# Mutational analysis of a minibinder against a NUDIX domain protein

The target is a NUDIX domain-containing protein from Pseudonocardiaceae.

Target sequence: MELLPFDDYVAQLNRKRMSAGVLFYDAAGRVLLVEPSYKPHWDIPGGAVDAGEAPWTTAAREVREEIGIEPRLGRLLVIDYVTDDGRMPEGVAFVFDGGQLDQATVAELALTDPEIVSVRLCSLDDVASRVKPSLAARLRATLEALADGTTVLCEEGNPIGR

Starting binder: SSAAENERLLAEIEELKKEVRALLREFDDEDFADEMMSAAKKARRVAEAGAENEEIVSKARKIIDFIFAELARRRAGESTEGSLREFANLF

In silico complex, binder last:
């Protein structure tokens, strides 16, 4: 049996793509969504984790870029394993507690990222109509984790062990 | 001047990003669109970090060239899975 040279061994290590998002909400239980300019479904603030960047660093950077505030990130609410669907490789999504934002604050956000058309605090009914089903499931798990003071492990937005 | 040249380069990258955004609306594949937009934003950050460094600016342009090649491949119905993963891991 041949031993792999170290560089070849390292190059063959399995990898997962990562994304980091942030849940902002108001006292009425609405959640902040961003409207992207390049696709029909809305999203939460966040994005792909760059090489050499930790997920919480990405989360803070994306909030600054997309909605123009310096976030005070709380705890991790959800870890969501995303399966390889034949086109996109498997990944892990992180959702952090961003804390409360009221409507007055949201209305005054300076949107300087051209990829973001608008931002809105959305009711759960609005969420279901604006986001992909997998994100809607993830956000339900995220809100559960927030309410319970826990972190929820998910696969494709569905809590494991349910 | 060197500062003026760097500003022109960053403006060029921003115009290329606008073109990428417009093209991504043509695809009915939001996961692909998210990854391409993430790569475009990364190109801008790379250029900003090394605006006076020719090697780093060249890297940002290579990222943009890669994105346009992947968009063209997707329009032609060709697979982009392997090349996107390989590119992201190199930069």
């Amino acid at each position: 049996m041949e031993l792999l040279p170290f560089d070849d061994y390292v190059a063959q290590l399995n990898r997962k793509r990562m994304s980091a998002g942030v849940l902002f909400y108001d006292a009425a239980g609405r959640v902040l969504l961003v409207e992207p300019s390049y696709k029909p479904h809305w999203d939460i603030p966040g994005g792909a984790v760059d090489a050499g960047e930790a997920p919480w660093t990405t989360a803070a950077r994306e909030v600054r870029e997309e909605i123009g505030i310096e976030p005070r990130l709380g705890r991790l609410l959800v870890i969501d394993y995303v399966t390889d669907d034949g086109r996109m490789p498997e990944g892990v999504a992180f959702v952090f507690d961003g804390g409360q934002l009221d409507q007055a604050t949201v209305a005054e956000l300076a949107l300087t990222d051209p990829e973001i058309v608008s931002v809105r605090l959305c009711s759960l009914d609005d969420v279901a109509s604006r986001v992909k089903p997998s994100l809607a499931a993830r956000l339900r798990a995220t809100l559960e984790a927030l309410a319970d003071g826990t972190t929820v492990l998910c696969e494709e937005g569905n809590p494991i062990g349910r | 001047s060197s500062a003026a040249e760097n500003e022109r380069l960053l403006a060029e990258i921003e115009e290329l990003k606008k073109e990428v955004r417009a093209l991504l609306r043509e695809f009915d594949d939001e996961d692909f669109a998210d990854e391409m937009m993430s790569a475009a934003k990364k190109a801008r950050r790379v250029a900003e970090a090394g605006a006076e460094n020719e090697e780093i600016v060249s890297k940002a342009r290579k990222i943009i060239d890669f994105i346009f090649a992947e968009l063209a491949r997707r329009r032609a119905g060709e697979s982009t899975e392997g090349s996107l993963r390989e590119f992201a891991n190199l930069f």

Every structure described here is a prediction, and every binding outcome is computed from those models rather than measured.

## Round 1: D29Y and K42H

In the starting binder, loop residue Asp29 forms a salt bridge with target Arg87, and Lys42 on helix 2 rests against target Asp50. With D29Y and K42H, computed binding is essentially unchanged, so the starting design remains the current lead. The binder shifts, Tyr29 lies against target Arg87, and His42 finds no stable partner. Neither original contact appears essential.

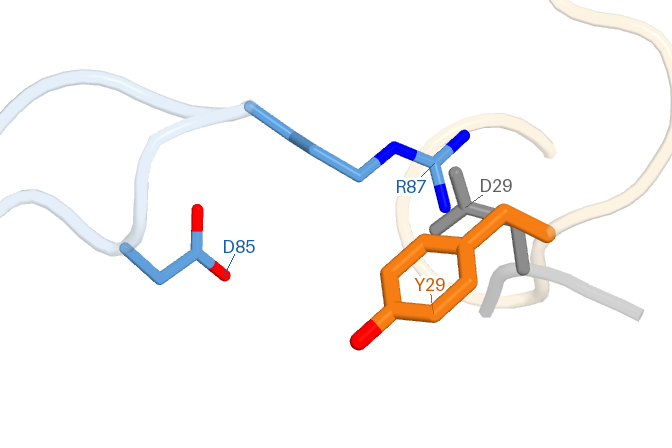
D29Y, with the old side chain in gray, the new one in orange, and target Asp85 and Arg87 in blue. Only one of the repeated predictions is pictured each time, with dashes for its possible hydrogen bonds; a bond that most other predictions lack is treated as absent in the text.

## Round 2: R45D

R45D reverses the charge of a helix 2 arginine that pairs with target Asp50 and Glu65 while touching Arg61. Predicted affinity decreases. Asp45 now faces the like charge of target Asp50, and other salt bridges disappear, suggesting that this acidic patch disfavors another carboxylate.

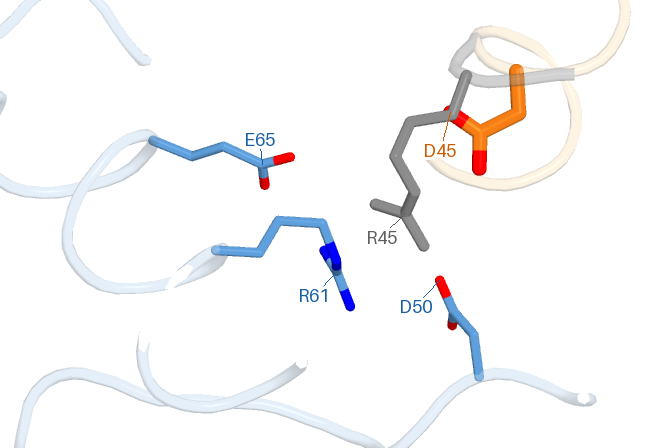
R45D beside target Asp50, Arg61 and Glu65.

## Round 3: D34P

D34P replaces a helix 2 aspartate that hydrogen-bonds to target Tyr38 and pairs with Lys39, close to the target's Asp43. The predicted loss is large, and no reliable binding arrangement emerges. Proline cannot make those polar contacts and probably also distorts the helix.

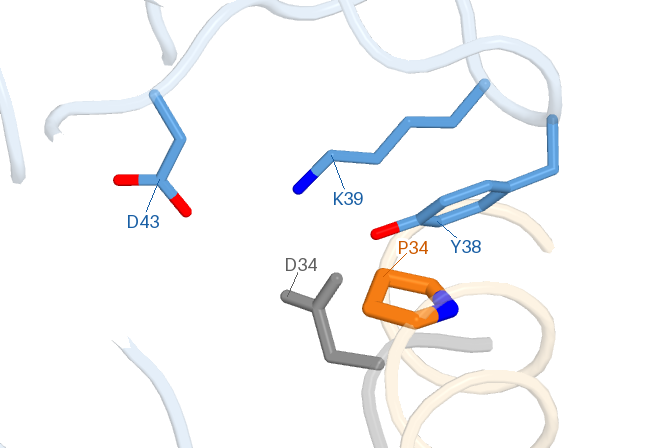
D34P with target Tyr38, Lys39 and Asp43.

## Round 4: E30S and E35I

Both mutations fall on helix 2. Glu30 lies along target Lys39, Pro40 and His41, hydrogen-bonding to the histidine, while Glu35 pairs with target Arg17 and touches Met88. The variant ranks worse. In a shifted pose, Ser30 hydrogen-bonds to target Lys132 instead, and Ile35 retains only target Met88. Shorter reach at position 30 or lost charge at either site could be responsible.

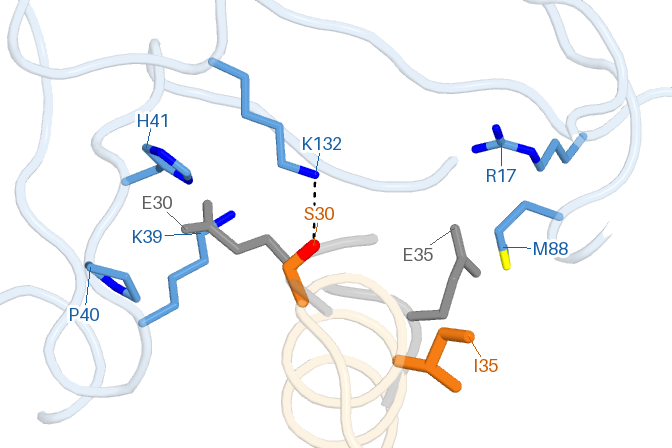
E30S and E35I among target Arg17, Lys39, Pro40, His41, Met88 and Lys132.

## Round 5: K42R and E81N

K42R alters the lysine touching target Asp50, and E81N a loop glutamate lying against target Arg87. The ranking holds steady. Arg42 adds a salt bridge to target Asp50, whereas Asn81 only grazes target Gly86 and Arg87. The effects may be small or may cancel.

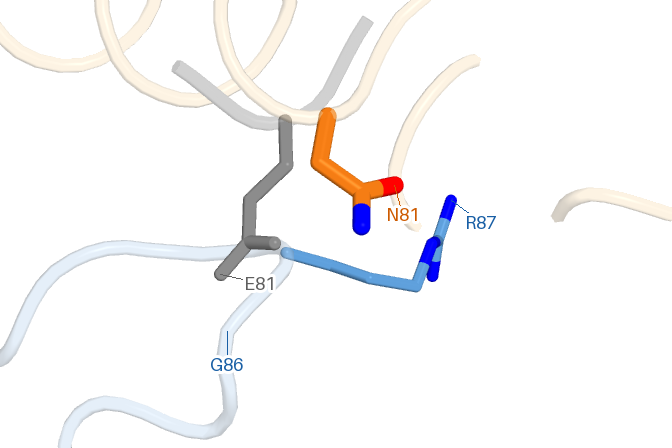
E81N near target Gly86 and Arg87, with the old binder superimposed on the new pose.

## Round 6: R21E and R25V

These mutations replace helix 1 arginines: Arg21 pairs with target Glu115, and Arg25 leans on target Tyr38. Predicted affinity stays about level. Glu21 now touches target Tyr38 and Val25 makes no lasting contact, so both positive charges seem dispensable.

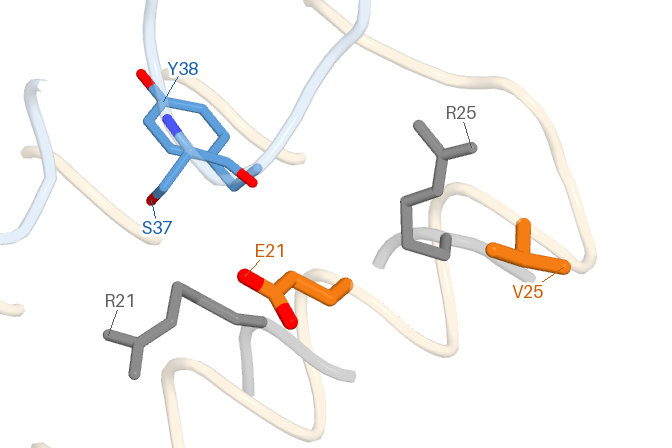
R21E and R25V near target Ser37 and Tyr38, with the old binder overlaid on the new pose.

## Round 7: E30S and R45Y

E30S again shortens the glutamate bonded to target His41, while R45Y removes the arginine paired with target Asp50 and Glu65. Computed binding goes down sharply. The binder can no longer be placed with confidence, plausibly because both ends of helix 2 lose their anchors, although the separate effects are unresolved.

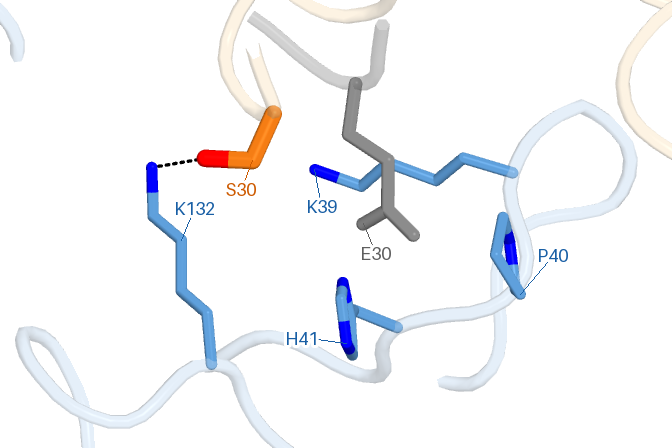
E30S with target Lys39, Pro40, His41 and Lys132.

## Round 8: S38F and K42F

Phenylalanines replace Ser38, which brushes target Ala48 from helix 2, and Lys42, which touches target Asp50. There is no clear predicted gain or loss. The binder moves, with Phe38 settling against target Ala48 and Phe42 lacking a steady partner. Aromatic bulk apparently offers little here.

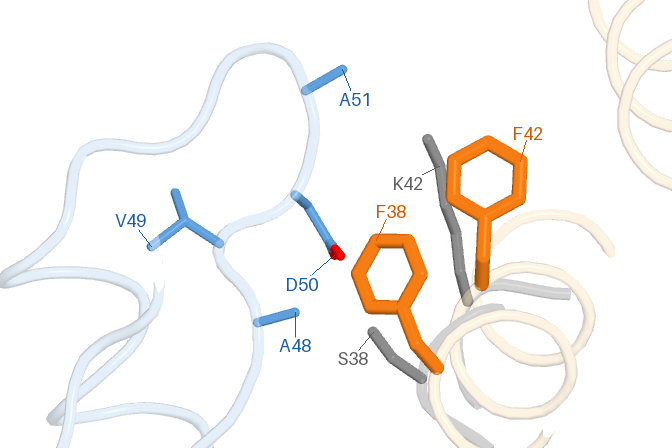
S38F and K42F beside target Ala48, Val49, Asp50 and Ala51.

## Round 9: S38N

S38N makes a smaller, polar change to the serine that skims target Ala48. The design ranks about the same, leaving the starting sequence as the current lead. Asn38 is just as marginal a contact, which may explain this position's tolerance.

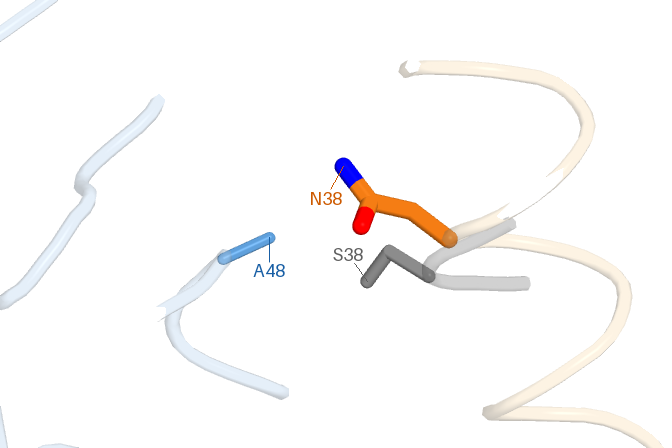
S38N next to target Ala48.

## Round 10: A33K

A33K lengthens a helix 2 residue that sits against target Tyr38. Predicted affinity increases, and the variant becomes the current lead. Lys33 preserves the packing and adds a hydrogen bond to that tyrosine's backbone, while binder Arg74 no longer approaches the like charge of target Arg87. Either change could help in this pose.

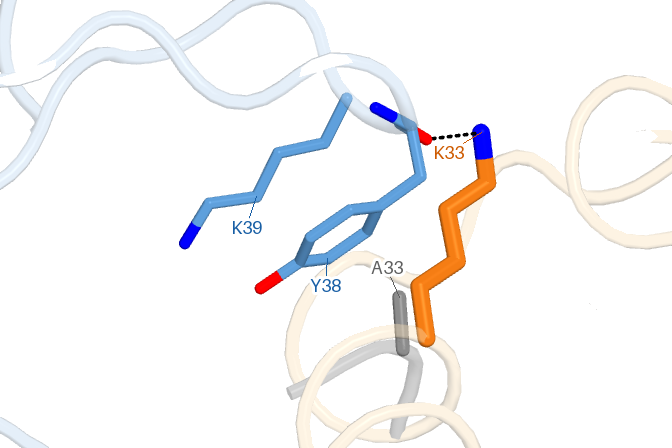
A33K beside target Tyr38 and Lys39.

## Round 11: D34Q and R45H

D34Q neutralizes the aspartate bonded to target Tyr38 and Lys39, and R45H replaces the arginine paired with target Asp50 and Glu65. This combination ranks worse than the current lead. Gln34 still hydrogen-bonds to target Tyr38, and His45 does so to target Asp50, Arg61 and Glu65, but neither forms a salt bridge. Hydrogen bonding seems a poor substitute for charge pairing at one or both sites.

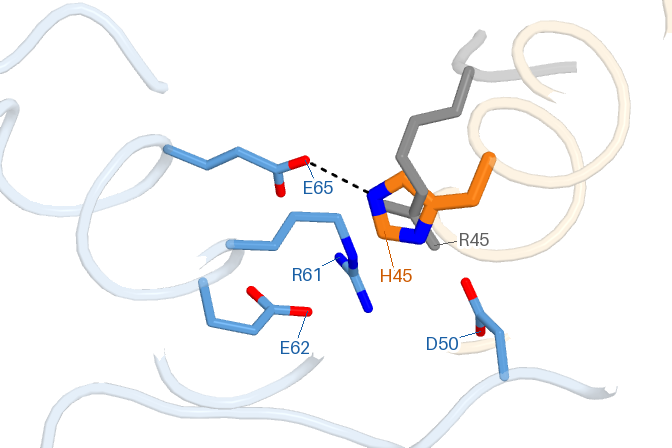
R45H among target Asp50, Arg61, Glu62 and Glu65.

## Round 12: R21K and N89F

R21K changes an arginine now touching target Pro114 and Glu115, and N89F a helix 4 residue without a stable contact. Computed binding hardly moves, and neither mutation is kept. Lys21 only skirts the target, while Phe89 lies against target Arg15, Lys16, Arg17 and Pro89. Packing lost by binder Leu24 and Asp31 may offset this new patch.

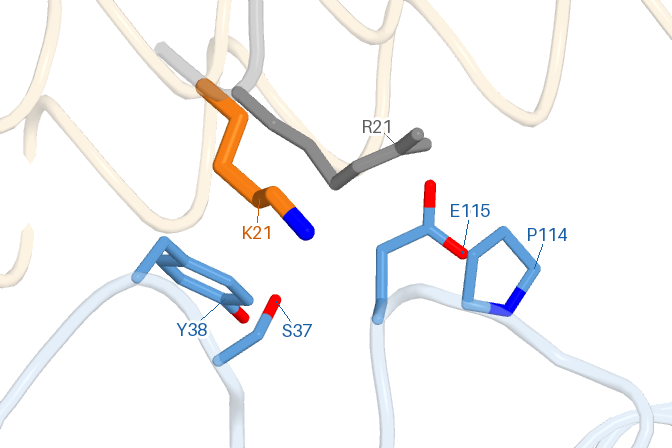
R21K with target Ser37, Tyr38, Pro114 and Glu115.

## Round 13: E30D and K41E

E30D shortens the side chain reaching target His41. K41E reverses the charge of a helix 2 lysine paired with target Glu62, Glu65, Glu66 and Asp113. Predicted affinity decreases steeply, and the complex has no dependable pose. Repulsion between Glu41 and the target's acidic cluster is a likely cause, though the shorter Asp30 may contribute.

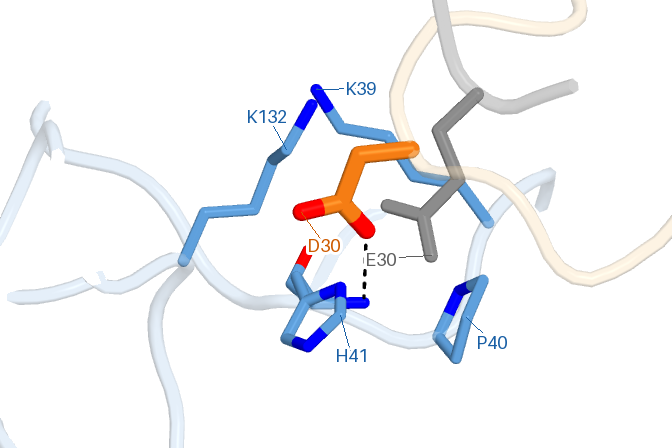
E30D near target Lys39, Pro40, His41 and Lys132.

## Round 14: F27P and R75Y

F27P lies in the loop before helix 2 and R75Y on helix 3; neither original residue consistently touches the target. The pair yields a predicted gain and joins A33K in the current lead.

Tyr75 spreads across target Ser37, Tyr38, Lys39 and Pro40. As the binder repositions, its Leu71 meets target Tyr38, its Phe68 meets target Pro114, and its Arg44 pairs with target Asp113, while helix 1 gives up contacts. An aromatic ring plausibly suits this tyrosine- and proline-bearing loop. However, binder Pro27, despite having no steady contact, could help by stiffening its own loop.

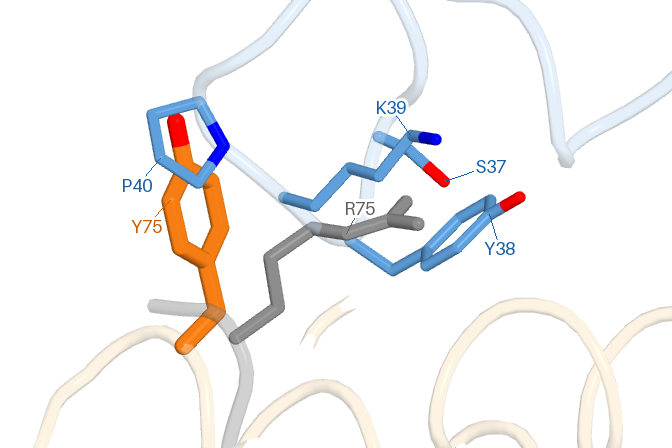
R75Y at target Ser37, Tyr38, Lys39 and Pro40, with the old binder superimposed on the new pose.

## Round 15: E15Q and K33A

E15Q neutralizes a helix 1 residue with no stable target partner. K33A reverts the lysine, which still touches target Tyr38 but has lost its backbone hydrogen bond. Computed binding goes up, and both mutations enter the current lead. Ala33 maintains the packing and Gln15 remains unengaged, so contacts do not explain the gain. Any advantage of lysine may have depended on the earlier pose.

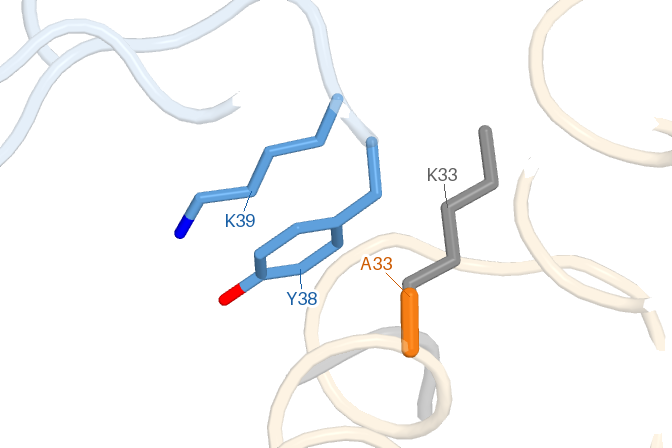
K33A beside target Tyr38 and Lys39.

## Round 16: A3P and R25Q

A3P and R25Q alter helix 1 positions that lack persistent target contacts in the current lead. The ranking is effectively unchanged, and the pair is not retained. Neither new residue engages the target, which probably accounts for the indifference.

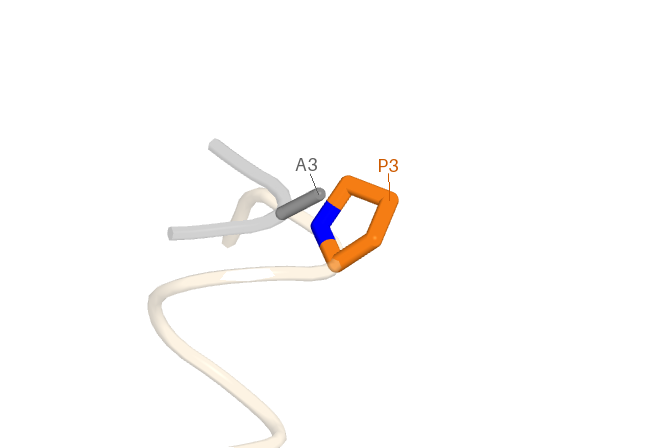
A3P, with no target residue near enough to show.

## Round 17: F32I and V46A

These mutations shrink hydrophobic residues on helix 2: Phe32 touches target Met88, whereas Val46 has no steady target contact. The variant ranks far worse. Ile32 still reaches target Met88 and adds Arg87, but binder Asp31 loses its salt bridge to that arginine, and binder Glu30 and Asp34 lose some packing. Poorer support for helix 2 within the binder is one possible explanation, and neither mutation can be singled out.

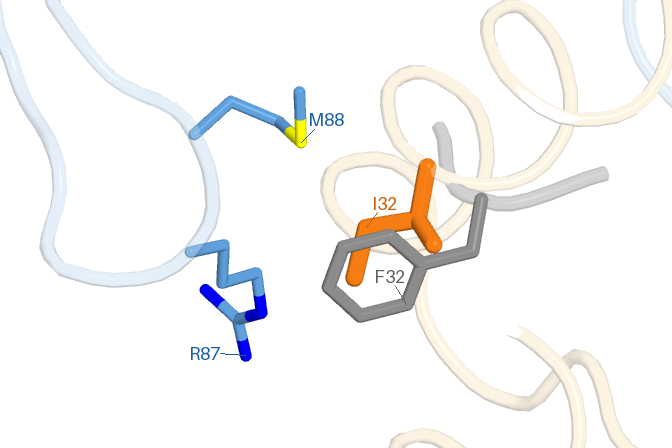
F32I against target Arg87 and Met88.

## The best design and what the target favors

The lead from round 15 is the best overall. It carries E15Q, F27P and R75Y and ranks far better than the starting binder.

Final sequence: SSAAENERLLAEIEQLKKEVRALLREPDDEDFADEMMSAAKKARRVAEAGAENEEIVSKARKIIDFIFAELARRYAGESTEGSLREFANLF

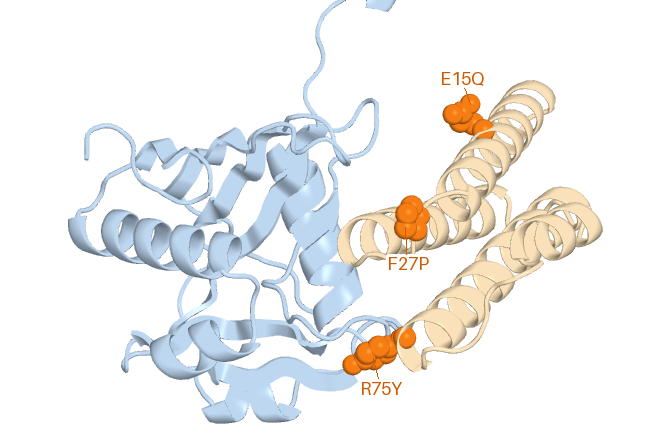
The whole final complex, with the target in pale blue, the binder in pale orange, and side chains that differ from the start as orange spheres.

The predictions favor a helix 2 whose charges complement the target. Its acidic end uses Glu30 to reach target His41, Asp34 to engage target Tyr38 and Lys39, and Asp31 to pair with target Arg87 and Lys132. Its basic end places Lys41 among target Glu62, Glu65, Glu66 and Glu115, Arg44 beside target Asp113, and Arg45 at target Asp50 and Glu65. Of these positions, only 34 and 45 are tested alone.

Around these charges, the models favor aromatic and nonpolar packing: Tyr75 and Leu71 against the target's Tyr38 loop, Phe68 on target Pro114, and Phe32 on target Met88. Alanine suffices at binder position 33, while positions 21, 25, 38 and 42 tolerate varied side chains.

The predictions argue against proline at binder position 34 and a negative charge at 45. On the less direct evidence of paired mutations, they also discourage shortening Glu30, reversing Lys41, neutralizing Asp34 and Arg45 together, and shrinking Phe32 and Val46 together.